Stepwise redesign of a nanobody against holo-[acyl-carrier-protein] synthase

The target is bacterial holo-[acyl-carrier-protein] synthase: MLGIDMVNVERIELAIKRRERFLYRVFSPEEIEEVKNRKKFYEALAGKFACKEAVIKALGGGLSPKDISVMHREDGSPYIILSDRARKKFESFMVNSIVVSISHDGGFAIAVAMLEKEVI

The starting nanobody, numbered sequentially rather than by an antibody scheme, is: QVQLVESGGGLVQAGGTLKLSCAASGSIASLSRVAWYRQAPGKQRELVASIYQSGITRYADSVKGRFTISKDNAENTLYLRMNSLKPEDTAVYYCKATDILLDPRGGYWGQGTQVTVSS

All structures and effects on binding here are computed estimates, and none has been tested experimentally.

Step 1. The binder receives R58N in CDR2 and P104D in CDR3. R58 rests against target M94, while P104 touches target V99 and hydrogen bonds through its backbone to target S97. In this model, the pair appears to leave the binder much worse at binding the target. No reliable bound arrangement emerges, so there are no contacts to explain the loss. The starting design stays.

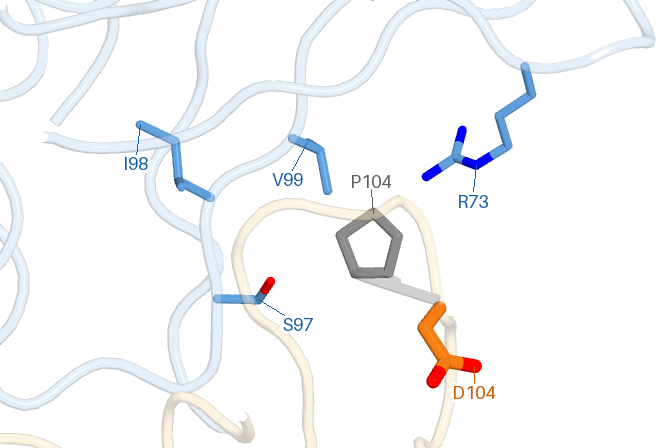
P104D, laid onto the earlier design's pose, with the old side chain gray, the new one orange and target R73, S97, I98 and V99 blue. Only one of the repeated predictions is pictured each time, with dashes for its possible hydrogen bonds; a bond that most other predictions lack is treated as absent in the text.

Step 2. R58N is now paired with D103S in CDR3. Binder R58 lies against target M94, and D103 has no consistent partner. Here is the call for this pair: predicted binding is flat. N58 still meets M94 and S103 grazes target R73 and V99, but binder P104 loses its contacts. Arginine seems dispensable at position 58, which casts suspicion on P104D in the setting of step 1. Neither replacement is kept.

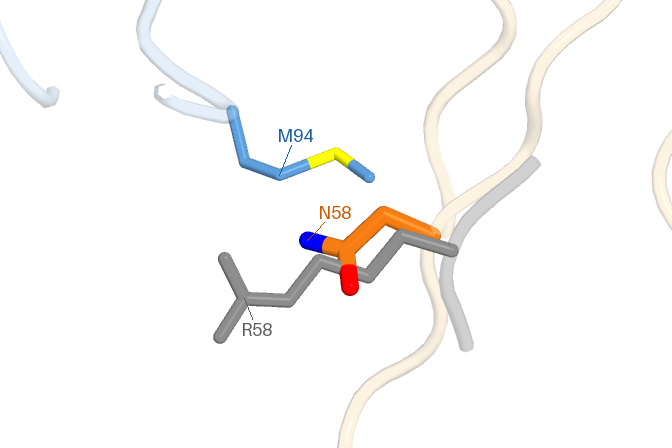
R58N beside target M94.

Step 3. The replacements are Q53D in CDR2 and L102R in CDR3. Q53 leans on target R87 and makes a backbone hydrogen bond to target E91, while L102 only brushes target R73. Checked in silico, the pair looks like a large binder downgrade, and it is dropped. The binder cannot be placed with confidence. Repulsion is a plausible cause at either site, since D53 would bring an acid near E91 and R102 a positive charge near R73.

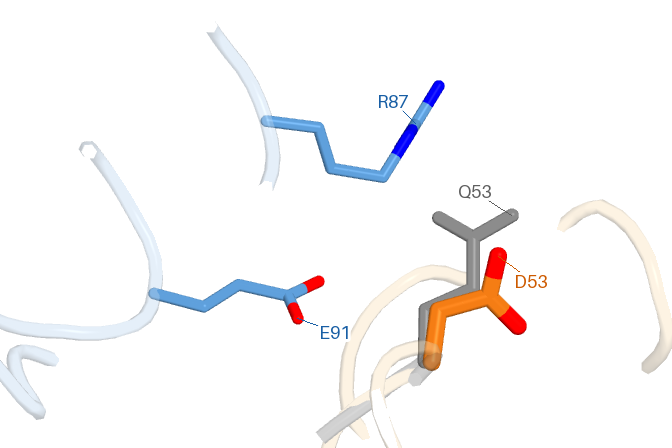
Q53D with target R87 and E91.

Step 4. Two CDR3 neighbors change through I100L and L101R. I100 sits against target I80, F90 and I98; L101 touches target Y79 and I81, and its backbone bonds to target R73. In this model, the replacements appear to leave the binder better at binding the target. L100 now meets target L82 and S97, R101 keeps the old leucine's contacts, and binder T98 loses its packing against target N96. Leucine's different branching may suit this largely hydrophobic patch, and arginine's long stem can lie along a tyrosine ring, but neither replacement can be credited alone. Both are carried forward in the best design so far.

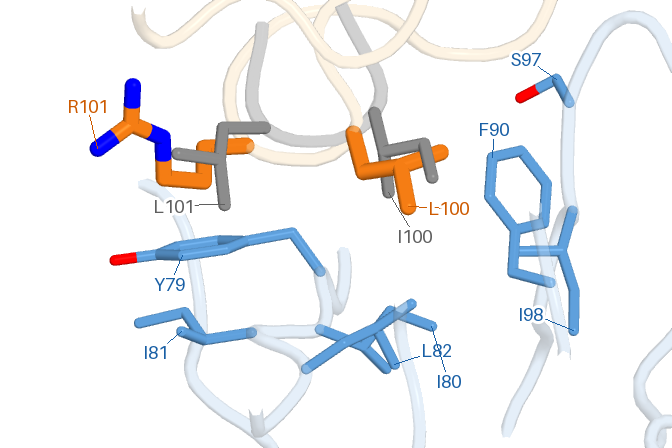
I100L and L101R among target Y79, I80, I81, L82, F90, S97 and I98.

Step 5. This step combines S32L in CDR1 with D103S and P104D. S32 skims target F90, D103 skims target R73, and the P104 backbone bonds to target S97. Here is the call for the trio: predicted binding is up. L32 settles against target R87 and F90, S103 meets R73, and D104 has no steady partner. Binder L100 gains a backbone bond to R73 but leaves S97, and binder R101 leaves target I81. The gain may come from leucine covering more nonpolar surface. P104D is tolerated here, unlike in step 1, perhaps because it no longer adjoins another aspartate. All three join the best design so far.

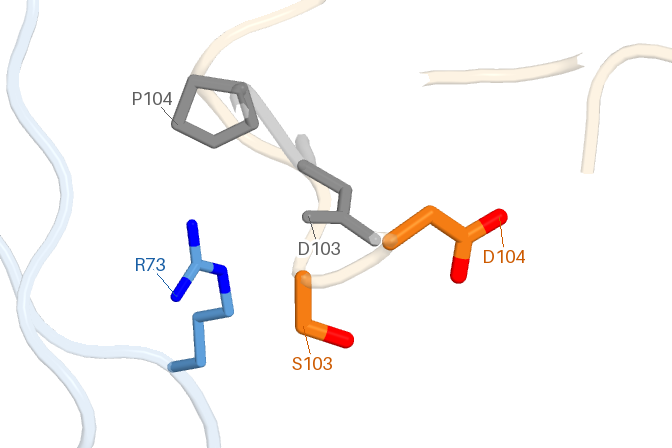
P104D and D103S near target R73, with the old binder laid onto the new pose.

Step 6. Next come S54I in CDR2 and K96D in CDR3. S54 hydrogen bonds to target E91 through both backbone and side chain, while binder K96 by now only grazes target N96. Checked in silico, this looks like a severe binder downgrade, with no dependable pose. Isoleucine lacks the hydroxyl that bonds to E91, and the new aspartate may repel target E118, the lysine's salt bridge partner in the starting design. Both are discarded.

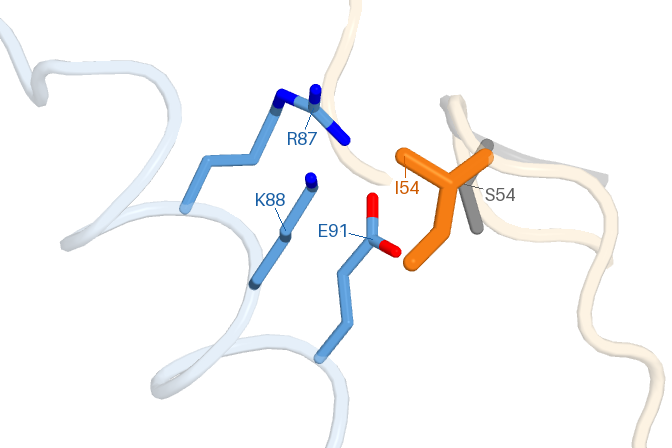
S54I, laid onto the earlier design's pose, near target R87, K88 and E91.

Step 7. The binder takes S54R and R101G. S54 bonds to target E91; R101 lies along target Y79, with its backbone bonded to target R73. In this model, the pair appears to leave the binder far worse at binding the target. The pose shifts, and R54 keeps the backbone bond to E91 but sits near the like charge of target K88. G101 makes only glancing contacts, and binder positions 100 and 101 both lose their bonds to R73. Repulsion and a looser CDR3 could each contribute, and neither replacement is kept.

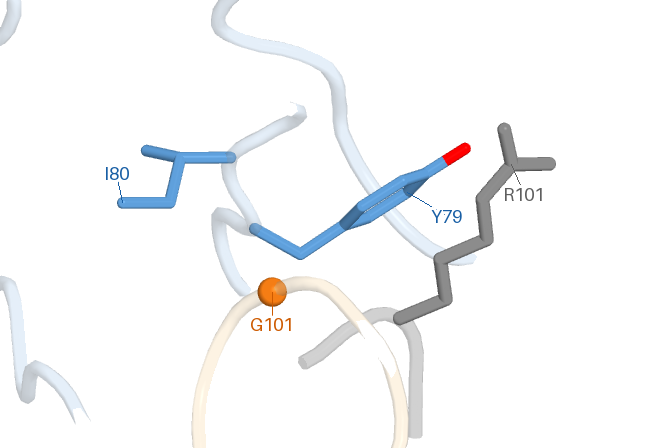
R101G near target Y79 and I80, with the old binder laid onto the new pose.

Step 8. Y52R in CDR2 is tried with R101N. Y52 nestles against target F90, E91 and M94 and hydrogen bonds to the target backbone at M94 and V95; R101 contacts target R73 and Y79. Here is the call for these two: predicted binding is sharply down. R52 forms salt bridges with target E91 and E118 but gives up F90, and N101 retains only Y79. As the pose moves, binder Y37 loses its bond to E118 and binder Q53 loses its contacts. The new salt bridges apparently cannot make up for the disturbed fit, and the variant is set aside.

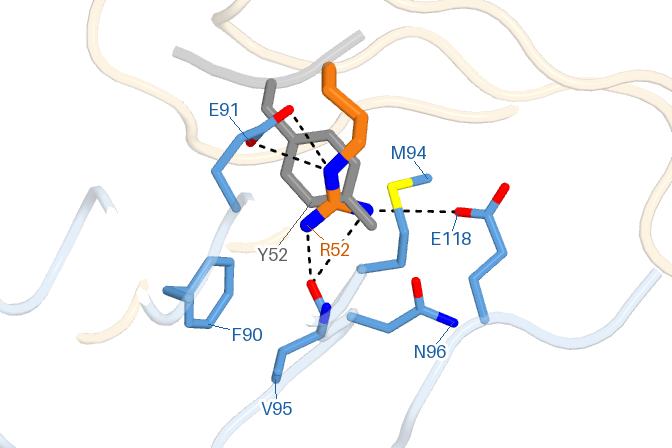
Y52R with target F90, E91, M94, V95, N96 and E118.

Step 9. The replacements are R33Y in CDR1 and Y52G and I56P in CDR2. R33 lies against target N96, hydrogen bonds to it and forms a salt bridge with target E118. Y52 covers target F90, E91 and M94, and I56 also touches M94. Checked in silico, the trio looks like a major binder downgrade and is dropped. No convincing complex forms. Losing both a charge pair and the ring at position 52 could explain this, and proline may also distort the loop.

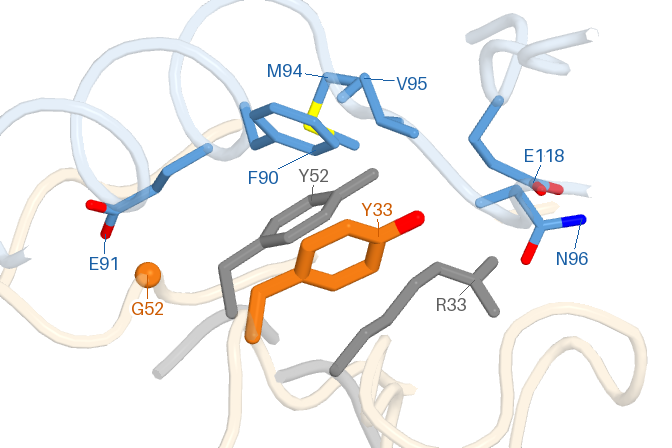
R33Y and Y52G facing target F90, E91, M94, V95, N96 and E118.

Step 10. S54N and R101W replace the serine that bonds to target E91 and the arginine that contacts target R73 and Y79. In this model, they appear to leave the binder much worse at binding the target. Its placement becomes uncertain, so contacts offer no explanation. Asparagine may not reproduce serine's short hydrogen bonding reach, and rigid tryptophan may not fit where flexible arginine does. The best design so far is unchanged.

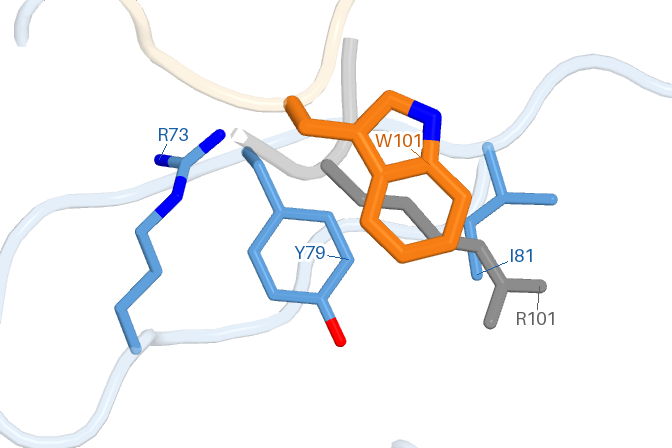
R101W beside target R73, Y79 and I81.

Step 11. CDR1 receives L32R and R33K. L32 rests on target R87 and F90, and R33 engages target N96 and E118. Here is the call for this pair: predicted binding is far down, and neither is kept. There is no trustworthy pose to inspect. R32 would probably face the positive R87, while lysine preserves the charge at position 33 but lacks arginine's flat group of hydrogen bond donors, which can serve neighboring partners at once.

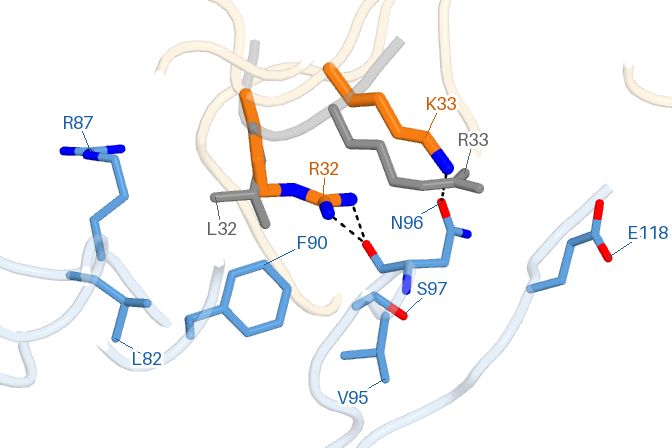
L32R and R33K near target residues including R87, F90, N96 and E118.

Step 12. CDR2 receives S54T and R58S. S54 bonds to target E91, and R58 at this stage both touches target M94 and bonds to its backbone. Checked in silico, the pair looks like a wash. T54 preserves serine's bonds and adds packing against E91, while S58 scarcely reaches M94. Contacts also appear elsewhere, including a hydrogen bond from binder Q53 to target R87. Threonine's hydroxyl probably does the same job as serine's, and small gains and losses may cancel. The design from step 5 stays.

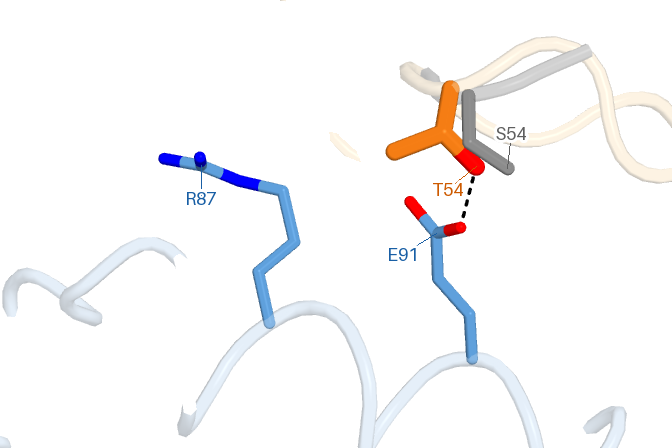
S54T with target R87 and E91.

Step 13. This step pairs R33S with S103T. R33 holds target N96 and E118, and S103 sits against target R73. In this model, the replacements appear to leave the binder far worse at binding the target. S33 finds no lasting partner, and T103 hardly meets R73. The binder shifts into contact with target I120, and its Y52 loses target F90 and the bond to target V95. Serine is probably too short to anchor the binder as arginine does. Both are discarded.

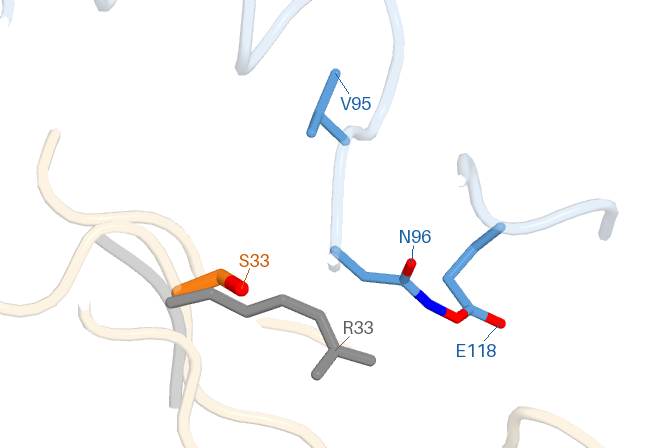
R33S near target V95, N96 and E118.

Step 14. R33G, Y52V and R101H touch all three binder loops. R33 engages target N96 and E118, Y52 meets target F90, E91, M94 and V95, and R101 contacts target R73 and Y79. Here is the call for the set: predicted binding is steeply down. No credible bound position is found, plausibly because several supports weaken together, though their shares cannot be separated. None is carried forward.

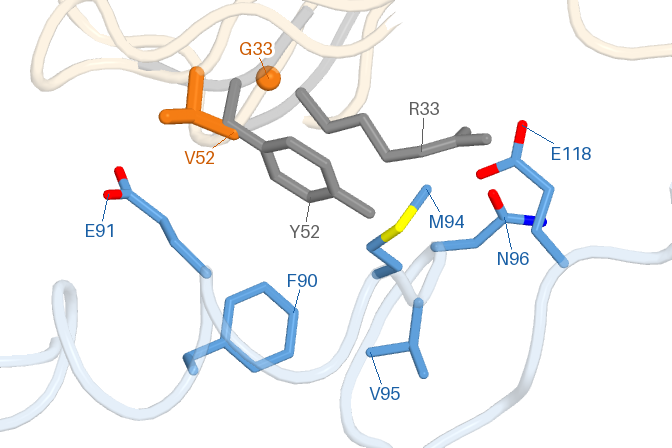
Y52V and R33G with target F90, E91, M94, V95, N96 and E118.

Step 15. The binder takes T57L, R101L and L102Q. T57 brushes target M94, R101 lies on target Y79, and the backbones of R101 and L102 bond to target R73. Checked in silico, the trio looks like a large binder downgrade and is dropped. L101 keeps arginine's contacts, but L57 has no steady partner, Q102 and binder L100 lose the backbone bonds to R73, and binder I56 leaves M94. These neighboring losses may account for the result; the contacts at position 101 itself do not.

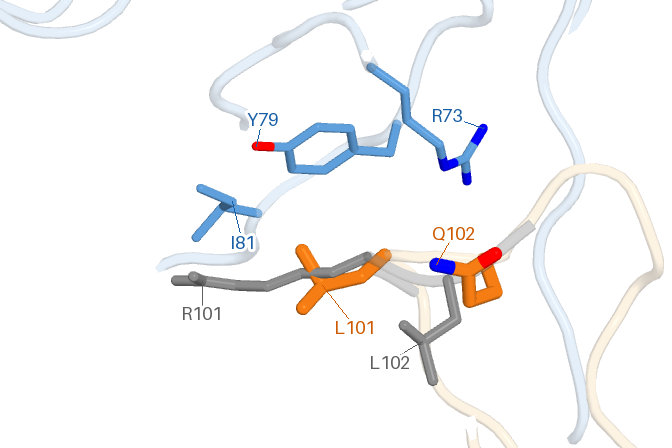
R101L and L102Q beside target R73, Y79 and I81.

Step 16. L32V and R33M alter CDR1, where L32 touches target R87 and F90 and R33 engages target N96 and E118. In this model, the pair appears to leave the binder worse at binding the target. V32 reaches only F90, and M33 still lies against N96 but makes neither the hydrogen bond nor the salt bridge. Methionine may mimic enough of arginine's long shape to soften the loss. Neither replacement is kept.

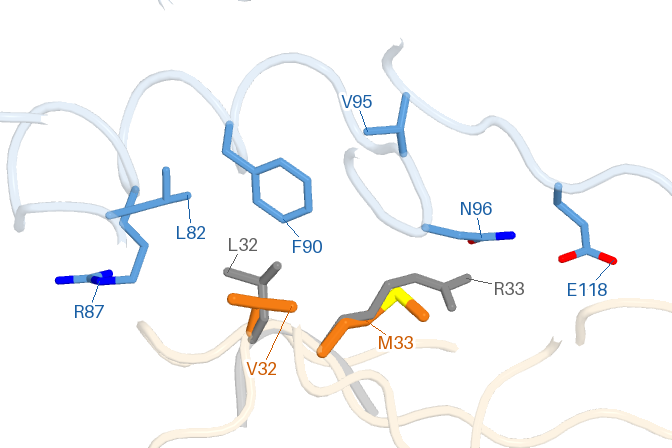
R33M and L32V near target residues including R87, F90, N96 and E118.

Step 17. R33A is combined with I56Y. R33 bonds to target N96 and E118, and I56 rests on target M94. Here is the call for this pair: predicted binding is far down. In a shifted pose, A33 only grazes N96, Y56 only grazes target E91, and binder Y52 no longer lies against M94. The missing arginine and the bulkier ring at position 56 may both unseat the binder. The variant is set aside.

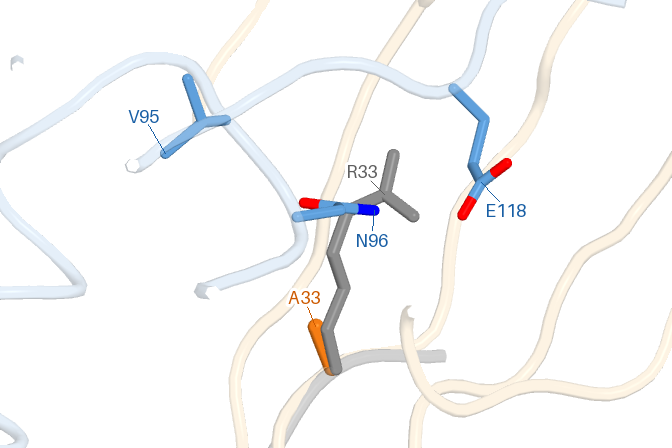
R33A near target V95, N96 and E118.

The best design overall comes from step 5 and carries S32L, I100L, L101R, D103S and P104D. It is predicted to bind far better than the start, with moderate confidence in its modeled interface.

Its sequence is: QVQLVESGGGLVQAGGTLKLSCAASGSIASLLRVAWYRQAPGKQRELVASIYQSGITRYADSVKGRFTISKDNAENTLYLRMNSLKPEDTAVYYCKATDLRLSDRGGYWGQGTQVTVSS

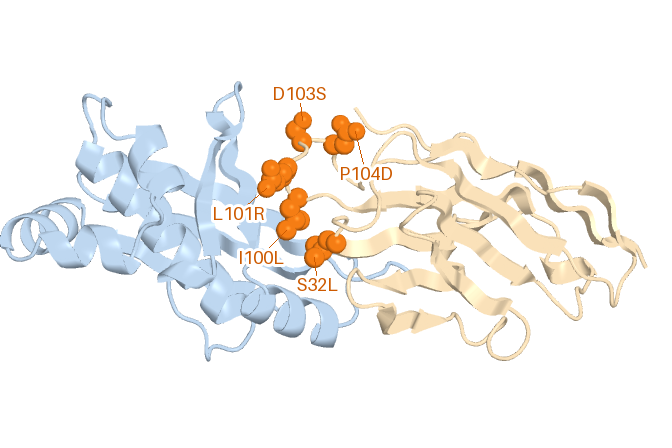
The whole final complex, with the target pale blue, the binder pale orange and the side chains that differ from the start as orange spheres.

Because the replacements always come in groups, what this target wants at any single position is an inference. In CDR1, the predictions favor leucine at 32, long enough to reach target R87 and F90, and arginine at 33 to engage target N96 and E118. The binder's framework residues Y37 and L47 also meet E118. In CDR2, they favor tyrosine at 52, with its ring against target F90 and M94 and its hydroxyl bonded to the target backbone, along with glutamine at 53, serine or threonine at 54 for target E91, and isoleucine at 56 for M94. Binder position 58 seems more forgiving.

In CDR3, the predictions favor a loop whose backbone at positions 100 to 102 bonds to target R73. That loop has leucine at 100 among target I80, L82 and I98, arginine at 101 along target Y79, leucine at 102 and a small serine at 103. They disfavor variants that replace binder R33, Y52 or R101, enlarge position 54 beyond threonine, or bring like charges toward target R73, R87, K88, E91 or E118.